# Mutating a nanobody against dihydrodipicolinate reductase

The target was dihydrodipicolinate reductase from Rhodobacterales.

Target sequence: MSRLFKTLSLSAAVFGLLATSALAEGFQRVEDEANFVKLVKDRDLKRFGIRLQVSDSGQIVGRAFGQDVTGKWDWQNGFFCRDLYLSGKALDPDNCQLVEVRGNTVRFTSDMGRGDSAALRIE

Starting nanobody: EVQLVESGGGLVKPGGSLRLSCAASGFTFSDYAMAWFRQAPGKEREFVSAIYPDGSTDYADSVKGRFTISRDNAKNSLYLQMNSLRAEDTAVYYCAAFDPRKIDSNNDYWGQGTLVTVSS

Modelled complex:
């Protein structure tokens, strides 16, 4: 039996007392920094050819297609804002990204949700 | 529309050579990191080699010294020269493109692959 839960009501349908919903497929926005850190701290974010770690100290480290990735991030107004470097060369600086989660997948959407998206597994 | 089309695969004897090509379109080729991956029957896809916009390269240990990656930005083409081929090099070889400026967003494209068989 699928339980029907809206993204906002997965665990707290108290006032609506909504019974069943089939939710598992939707992404939910990660709106605050503490929840983001809980998702990613001490874990790898991975996609084909890429492995990143995002620390609670504001650092990004990893590898992409055999080259070192470094960077810095902070949380601004509900967005993940970051500077990235590939082998020391700056990439798309100061891009703020919408963050969403579905199970063990995190999705980043550039330009505060208006741009391209990438989904990475949390491992 | 992004397209990556591999060619040059085929049957070759151990110790032989083969040159793979990948024709790219639909993006600014010179801005992208390009790579070869391969997948042998029953195995996971594995990294072979990459070449970056600045011309630097990387190789998996298993192919270093035998394979040479190169690119021609004027022709939007990626190449893999494979020398001293071994039976364990048998795989489907995939061309991949990656925008290193957007590694945490939509930045990877894949071809459909070309089969390389190394057999007596």
């Amino acid at each position: 039996m699928s339980r029907l839960f809206k993204t906002l009501s997965l665990s707290a349908a108290v006032f609506g007392l909504l019974a069943t919903s089939a939710l598992a497929e939707g992404f939910q926005r990660v709106e605050d920094e503490a929840n983001f850190v809980k998702l990613v701290k001490d874990r790898d974010l991975k996609r084909f050819g890429i492995r990143l770690q995002v620390s609670d100290s504001g650092q990004i480290v990893g590898r992409a297609f055999g080259q070192d990735v470094t960077g810095k991030w902070d949380w601004q107004n509900g967005f993940f804002c970051r500077d990235l470097y590939l082998s020391g060369k700056a990439l798309d600086p100061d891009n703020c990204q919408l963050v969403e989660v579905r199970g063990n997948t995190v999705r980043f959407t550039s330009d505060m949700g208006r741009g391209d998206s990438a989904a990475l597994r949390i491992e | 529309e992004v397209q990556l089309v591999e060619s040059g695969g085929g049957l070759v004897k151990p110790g032989g050579s083969l040159r793979l090509s990948c024709a790219a379109s639909g993006f600014t080729f010179s801005d992208y990191a390009m790579a070869w991956f391969r997948q042998a029957p029953g195995k996971e896809r594995e990294f072979v080699s990459a070449i970056y916009p600045d011309g630097s390269t990387d190789y998996a240990d298993s192919v270093k010294g035998r394979f040479t990656i190169s690119r021609d930005n004027a022709k939007n083409s990626l190449y893999l020269q494979m020398n001293s081929l071994r039976a364990e090099d048998t795989a489907v070889y995939y061309c991949a493109a990656f925008d290193p400026r957007k590694i945490d967003s939509n930045n990877d494209y894949w071809g459909q692959g070309t089969l390389v068989t190394v057999s007596s």

All structures and binding changes described here were predicted by a computational model, not measured.

## Y52W and S105P

The first variant enlarged the nanobody's Y52 in CDR2 and replaced S105 in CDR3 with proline (numbering is sequential along each chain). The parent sequence, initially the starting nanobody, could not be placed reliably on the target, so its contacts were unknown. Taken together, the mutations were predicted to loosen binding. The variant's placement was also uncertain, leaving the loss unexplained.

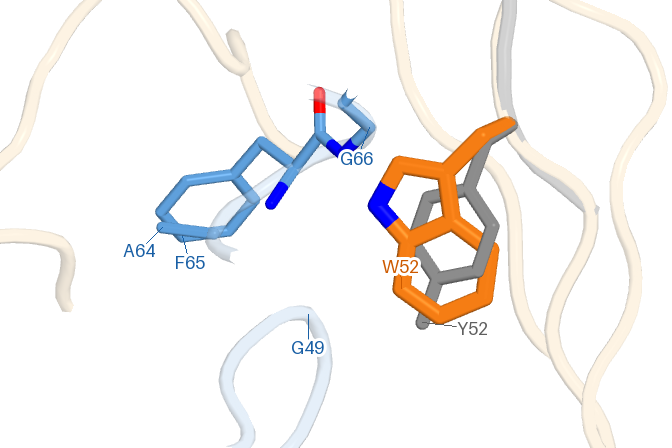
Y52W with target G49, A64, F65 and G66, showing the old side chain in gray, the new one in orange and target residues in blue. Each close-up shows one of several predicted models, with close polar atoms joined by dashes; the text follows the consensus of the predictions, so the two can differ.

## A35I and D54T

These mutations added bulk in CDR1 and removed a negative charge from CDR2, both at positions without known partners. Against this target, the variant was computed to be about as good a binder as the parent sequence. No dependable pose emerged, and neither mutation was kept.

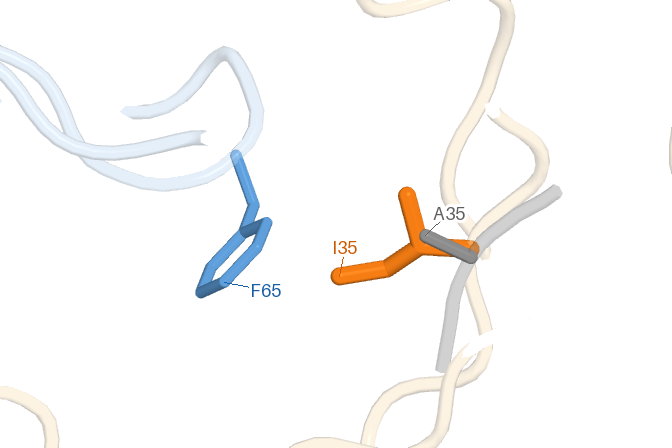
A35I with target F65.

## R101K and N106D

In the still unplaced CDR3, one basic residue replaced another and an amide became an acid. What the pair did, in the model, was leave binding roughly as it was. The interface remained undefined, and the parent sequence stayed.

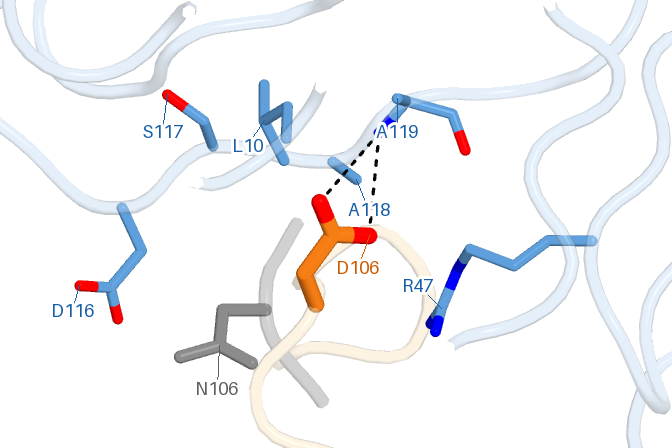
N106D with target R47 and D116 through A119.

## D104R and N107Y

This variant reversed one CDR3 charge and added an aromatic ring nearby, again with no established contacts to lose. It seemed from the prediction to bind less strongly than the parent sequence and was dropped. Without a trustworthy pose, no cause could be assigned.

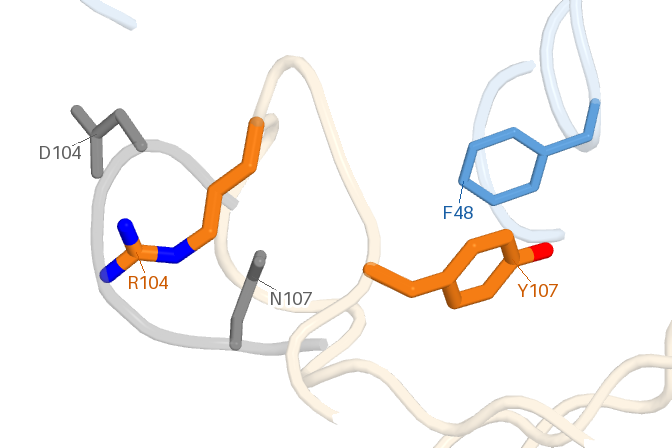
D104R and N107Y with target F48.

## Y52F and K102H

Nanobody Y52 lost its hydroxyl, and K102 in CDR3 became a mostly neutral histidine. Neither had known contacts. The model suggested that the variant might well bind as tightly as the parent sequence. It too lacked a reliable position and was set aside.

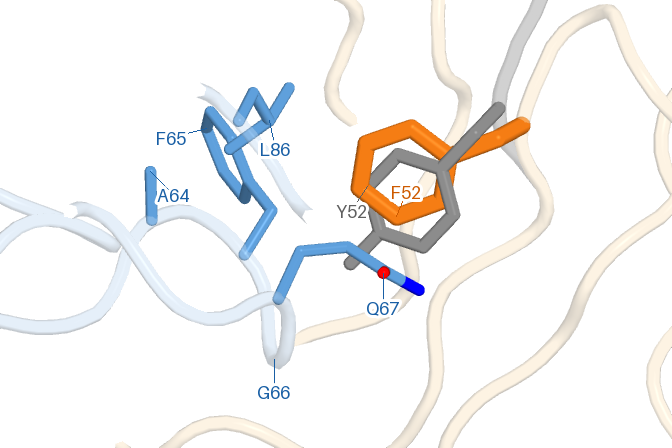
Y52F with target F65, G66, Q67 and L86.

## S105P and N106E

Proline returned at position 105, now beside a glutamate, in a stretch of CDR3 whose partners were unknown. The variant was a worse predicted binder than the parent sequence and was discarded. Both variants containing S105P had lost ground, perhaps because proline restricts the backbone, but neither isolated it or gave a credible pose.

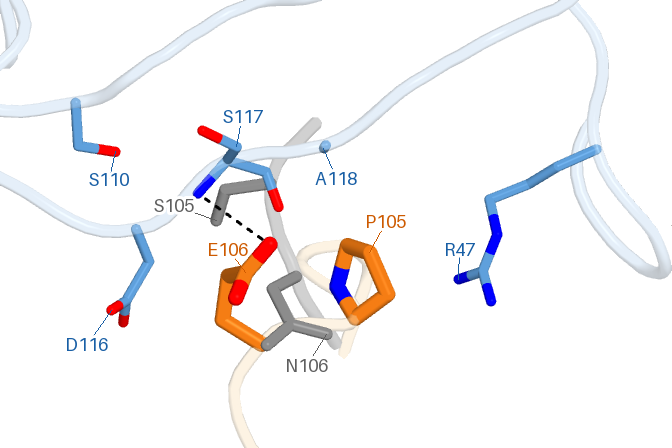
S105P and N106E with target R47, S110 and D116 through A118.

## F98W and I103A

Two hydrophobic CDR3 residues of undetermined role changed size, F98 growing and I103 shrinking. The computed effect was to reduce binding, so neither mutation was retained. The structure was too uncertain to say why.

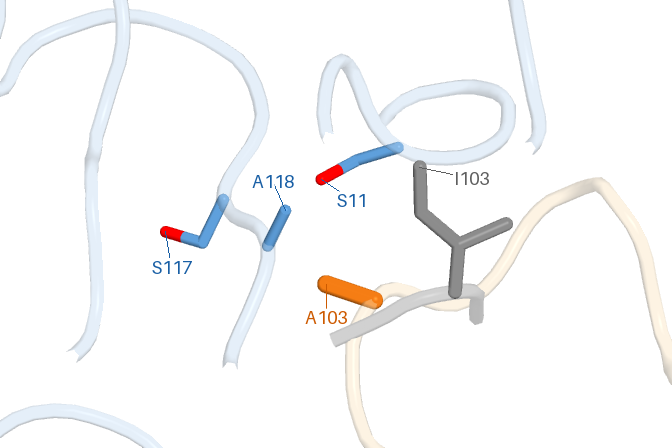
I103A with target S11, S117 and A118.

## I103V and S105D

Here nanobody I103 was trimmed by one carbon and S105 became acidic, still with no contacts to go on. The variant appeared in the model to bind less strongly than the parent sequence, which was retained. No reliable interface explained the result.

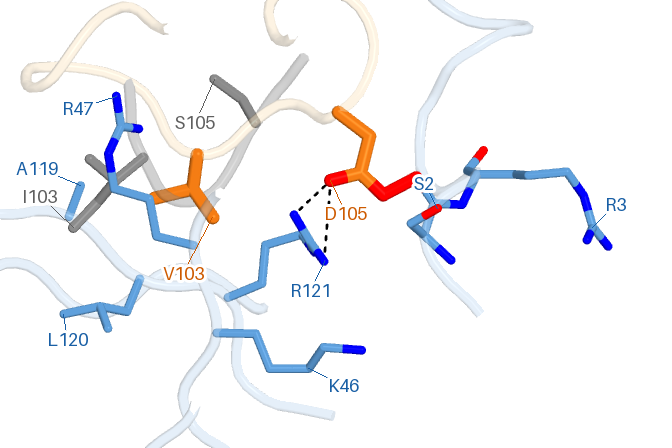
I103V and S105D with target K46, R47, A119 and R121.

## D58S and N106D

This pair removed a negative charge from CDR2 and added one to CDR3, replacing residues with no assigned partners. Together, the mutations were predicted to tighten binding, and the variant became the parent sequence.

The nanobody now had a well-defined pose. Its S58 hydrogen-bonded to the backbone of target F65 and rested against G66. Its D106 formed a salt bridge with target R47, lay against A118, and hydrogen-bonded to the backbones of S117 and A119, the former through its own backbone. An acid plausibly suited the arginine, and a small hydroxyl the exposed loop backbone. However, N106D had brought no gain alongside R101K, so the improvement may have depended on D58S or on the combination.

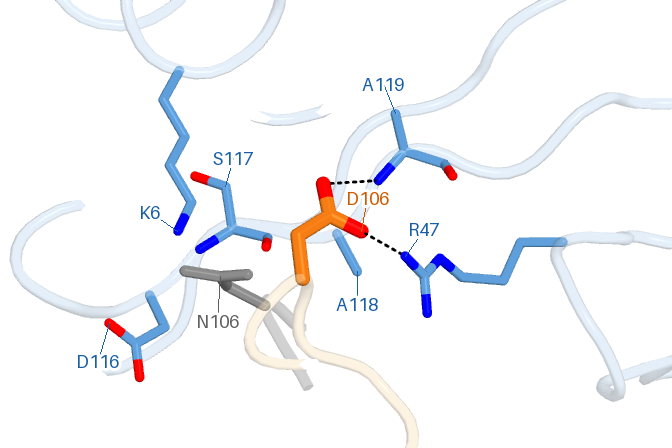
N106D with target R47, S117, A118 and A119.

## A33L and S105Y

In CDR1, A33 had no consistent target contact, while S105 in CDR3 only grazed target R47 and D116 through A118. With both enlarged, the variant was a better predicted binder than the parent sequence and replaced it.

L33 still found no steady partner. Y105, however, hydrogen-bonded to target R82, D92 and Q97, made a backbone hydrogen bond with R47, and nestled against D92, S110, D116 and S117. Tyrosine probably suited this polar patch because its ring fills space while its hydroxyl both donates and accepts hydrogen bonds.

Elsewhere, framework F37 met target F48, and framework E44 paired with target R121 while approaching the like-charged E123. Nanobody A35 lost its contact with target F65, Y52 its hydrogen bond to that residue, and I103 its contact with target V69. This variant alone could not apportion the credit.

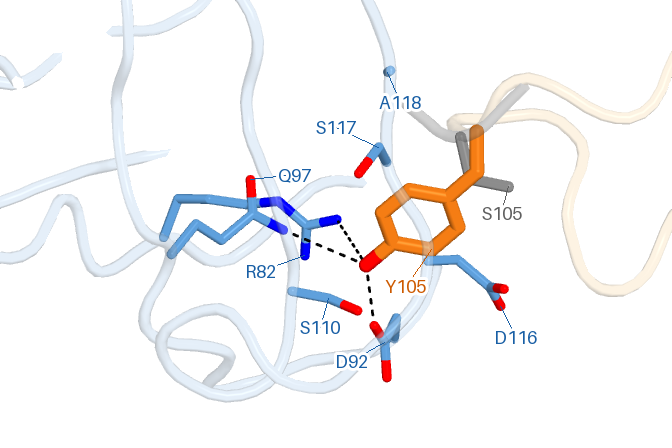
S105Y with target R82, D92, Q97, S110 and D116.

## S58N and D108S

Nanobody S58 had touched target F65 and G66, while D108 in CDR3 had formed a salt bridge with target R47. The modelled variant seemed to bind about as strongly as the parent sequence and was not kept.

N58 lay against target G66 and Q67 without the hydrogen bond to F65, and S108 made no lasting contact. Nanobody D104 gained a backbone hydrogen bond with target R47. The lost salt bridge may have been dispensable because D106 also engaged that arginine, or the changes may have offset each other.

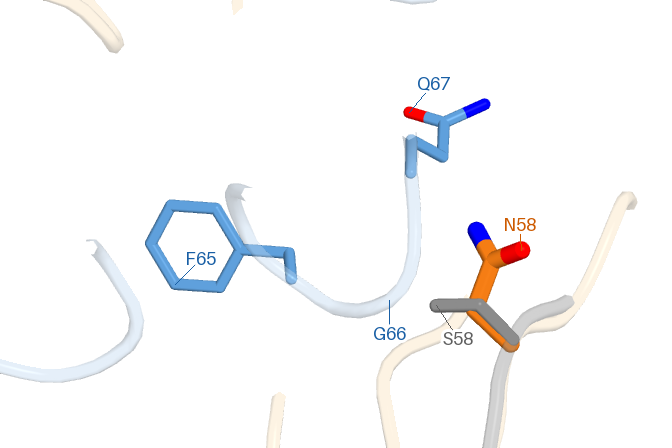
S58N with target F65, G66 and Q67.

## Y105Q

A flexible amide replaced the tyrosine that had reached target R82, D92 and Q97. Taken alone, Y105Q was predicted to bind less tightly than the parent sequence and was rejected.

Q105 kept only the backbone hydrogen bond with target R47, and framework E44 parted from target R121 and E123. Polarity was apparently not enough here: the ring's reach and packing surface probably mattered too.

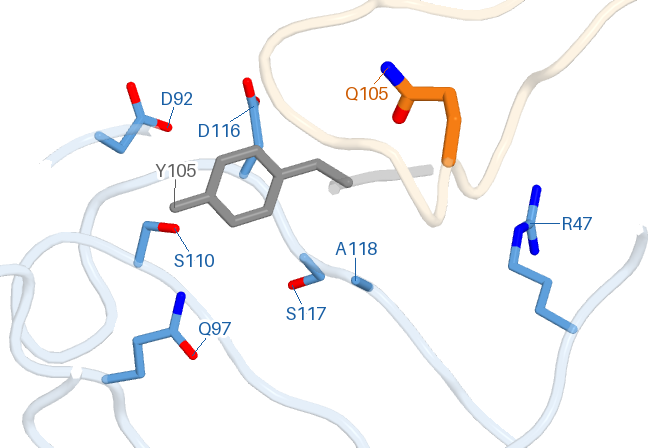
Y105Q with target R47, D92, Q97 and S110.

## S58L and Y105Q

The same tyrosine replacement was combined with leucine in place of S58, the hydrogen-bond partner of target F65. This variant was computed to be a far worse binder than the parent sequence and was discarded.

The nanobody could no longer be placed with confidence. Since the drop exceeded that of Y105Q alone, S58L probably added to the damage, perhaps by putting a bulky nonpolar group against polar backbone atoms.

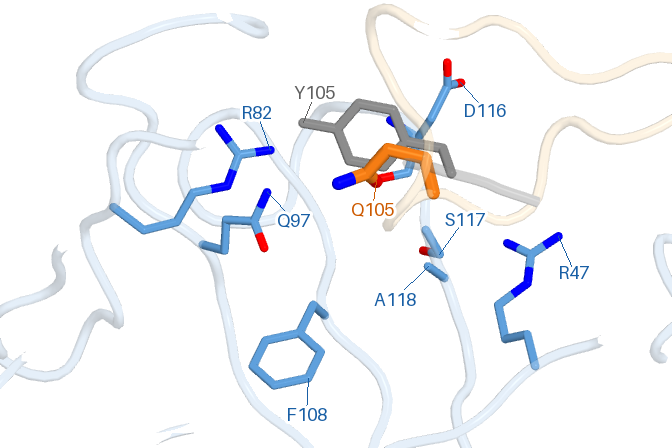
Y105Q with target R47, R82, Q97 and F108.

## K102R

Nanobody K102 had leaned on target D116 and formed a salt bridge with it. What K102R did, essentially, was leave predicted binding as it was, so lysine stayed.

Arginine preserved those contacts and added a salt bridge to target D92. Nanobody Y52 also met target L86, and D54 paired with target K89. The extra contacts brought no clear benefit, possibly because pairing charges costs them favorable interactions with water.

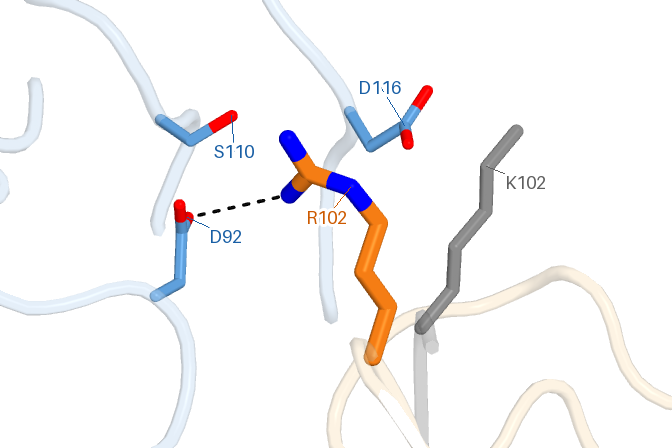
K102R with target D92, S110 and D116.

## I103L and Y105P

Nanobody I103 had sat against target F65 and L91, and Y105 had occupied the polar patch around target D92. Both had backbone hydrogen bonds with target R47. In the prediction, the variant seemed to bind far less strongly than the parent sequence, and it was dropped.

The pose shifted, leaving L103 merely brushing the target and P105 against target R47 and A118. Target D116 lost its packing with K102 and gained an acidic neighbor in nanobody D104. Losing the tyrosine network and constraining the backbone probably both hurt, although the share due to I103L was unknown.

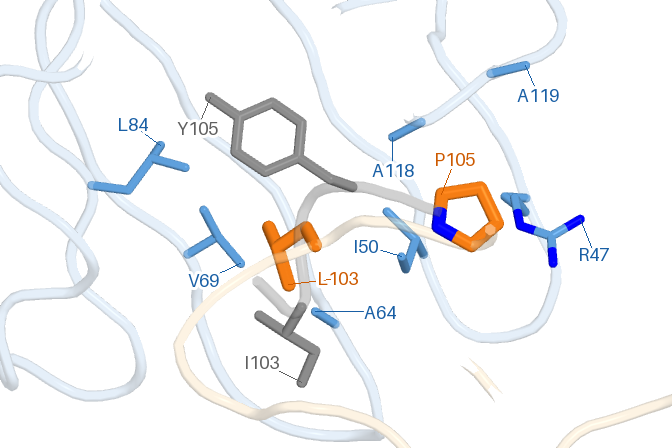
I103L and Y105P with target R47, I50, L84 and A118.

## D106F

Phenylalanine replaced the aspartate that had linked target R47 with the strand from S117 to A119. On its own, D106F was predicted to loosen binding relative to the parent sequence and was not adopted.

F106 only skimmed that surface, without the salt bridge or hydrogen bonds. Nanobody E44, Y52 and K102 also lost contacts with target R121, Q67 and D116, respectively. The site apparently favored a compact, charged hydrogen-bond acceptor over hydrophobic bulk.

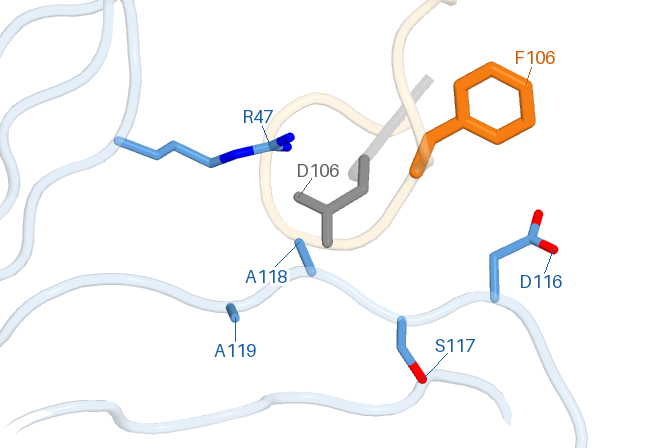
D106F with target R47 and D116 through A119.

## P100Y

Tyrosine replaced P100, a CDR3 residue with no persistent target contact. Against this target, the variant was a far better predicted binder than the parent sequence and was kept.

Y100 lay against target K89. Nanobody Y52 switched its hydrogen bond from target Q67 to the backbone of F65, while framework F37 lost contact with F65. An aromatic face can pack well along a lysine side chain, and removing proline may also have let CDR3 settle. The new contact alone did not clearly explain so large a gain.

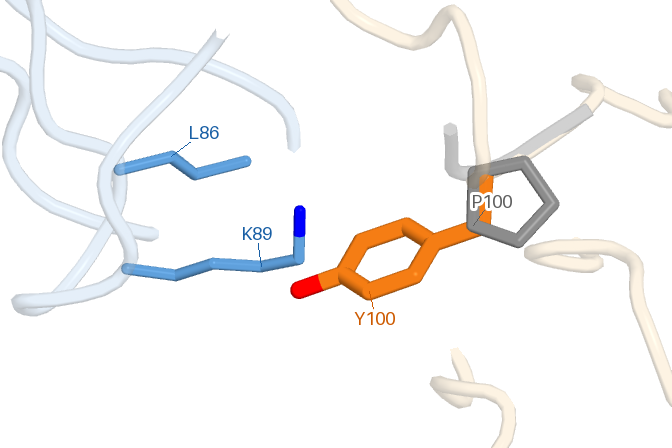
P100Y with target L86 and K89.

## The resulting design

The best design carried A33L, D58S, P100Y, S105Y and N106D. It had a confidently modelled interface and was predicted to bind far better than the starting nanobody.

Final sequence: EVQLVESGGGLVKPGGSLRLSCAASGFTFSDYLMAWFRQAPGKEREFVSAIYPDGSTSYADSVKGRFTISRDNAKNSLYLQMNSLRAEDTAVYYCAAFDYRKIDYDNDYWGQGTLVTVSS

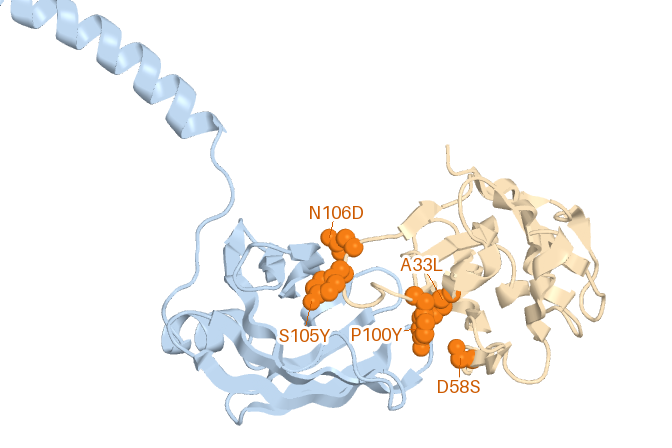
The final complex, with the target pale blue, the nanobody pale orange and the mutated side chains as orange spheres.

## What this target wants from a binder

The predictions favored an interface led by CDR3: tyrosine at 100 against target K89, tyrosine at 105 among target R82, D92 and Q97, and aspartate at 106 joining target R47 to the neighboring strand backbone. Single mutations supported each choice. Either lysine or arginine served at 102 opposite target D116. Nanobody D104 and D108 paired with target R82 and R47, respectively, although D108 appeared replaceable.

The favored design also covered the target's hydrophobic loop residues. Nanobody L33, F47, F98 and I103 surrounded target F65, while framework F37, R45 and W110 covered target F48. Nanobody Y52 and a small polar residue at 58 supplied hydrogen bonds to the target's F65 backbone.

The predictions argued against glutamine at 105 and phenylalanine at 106. Proline at 105, leucine at 58 and replacements of I103 also fared poorly, though these were seen only alongside other mutations.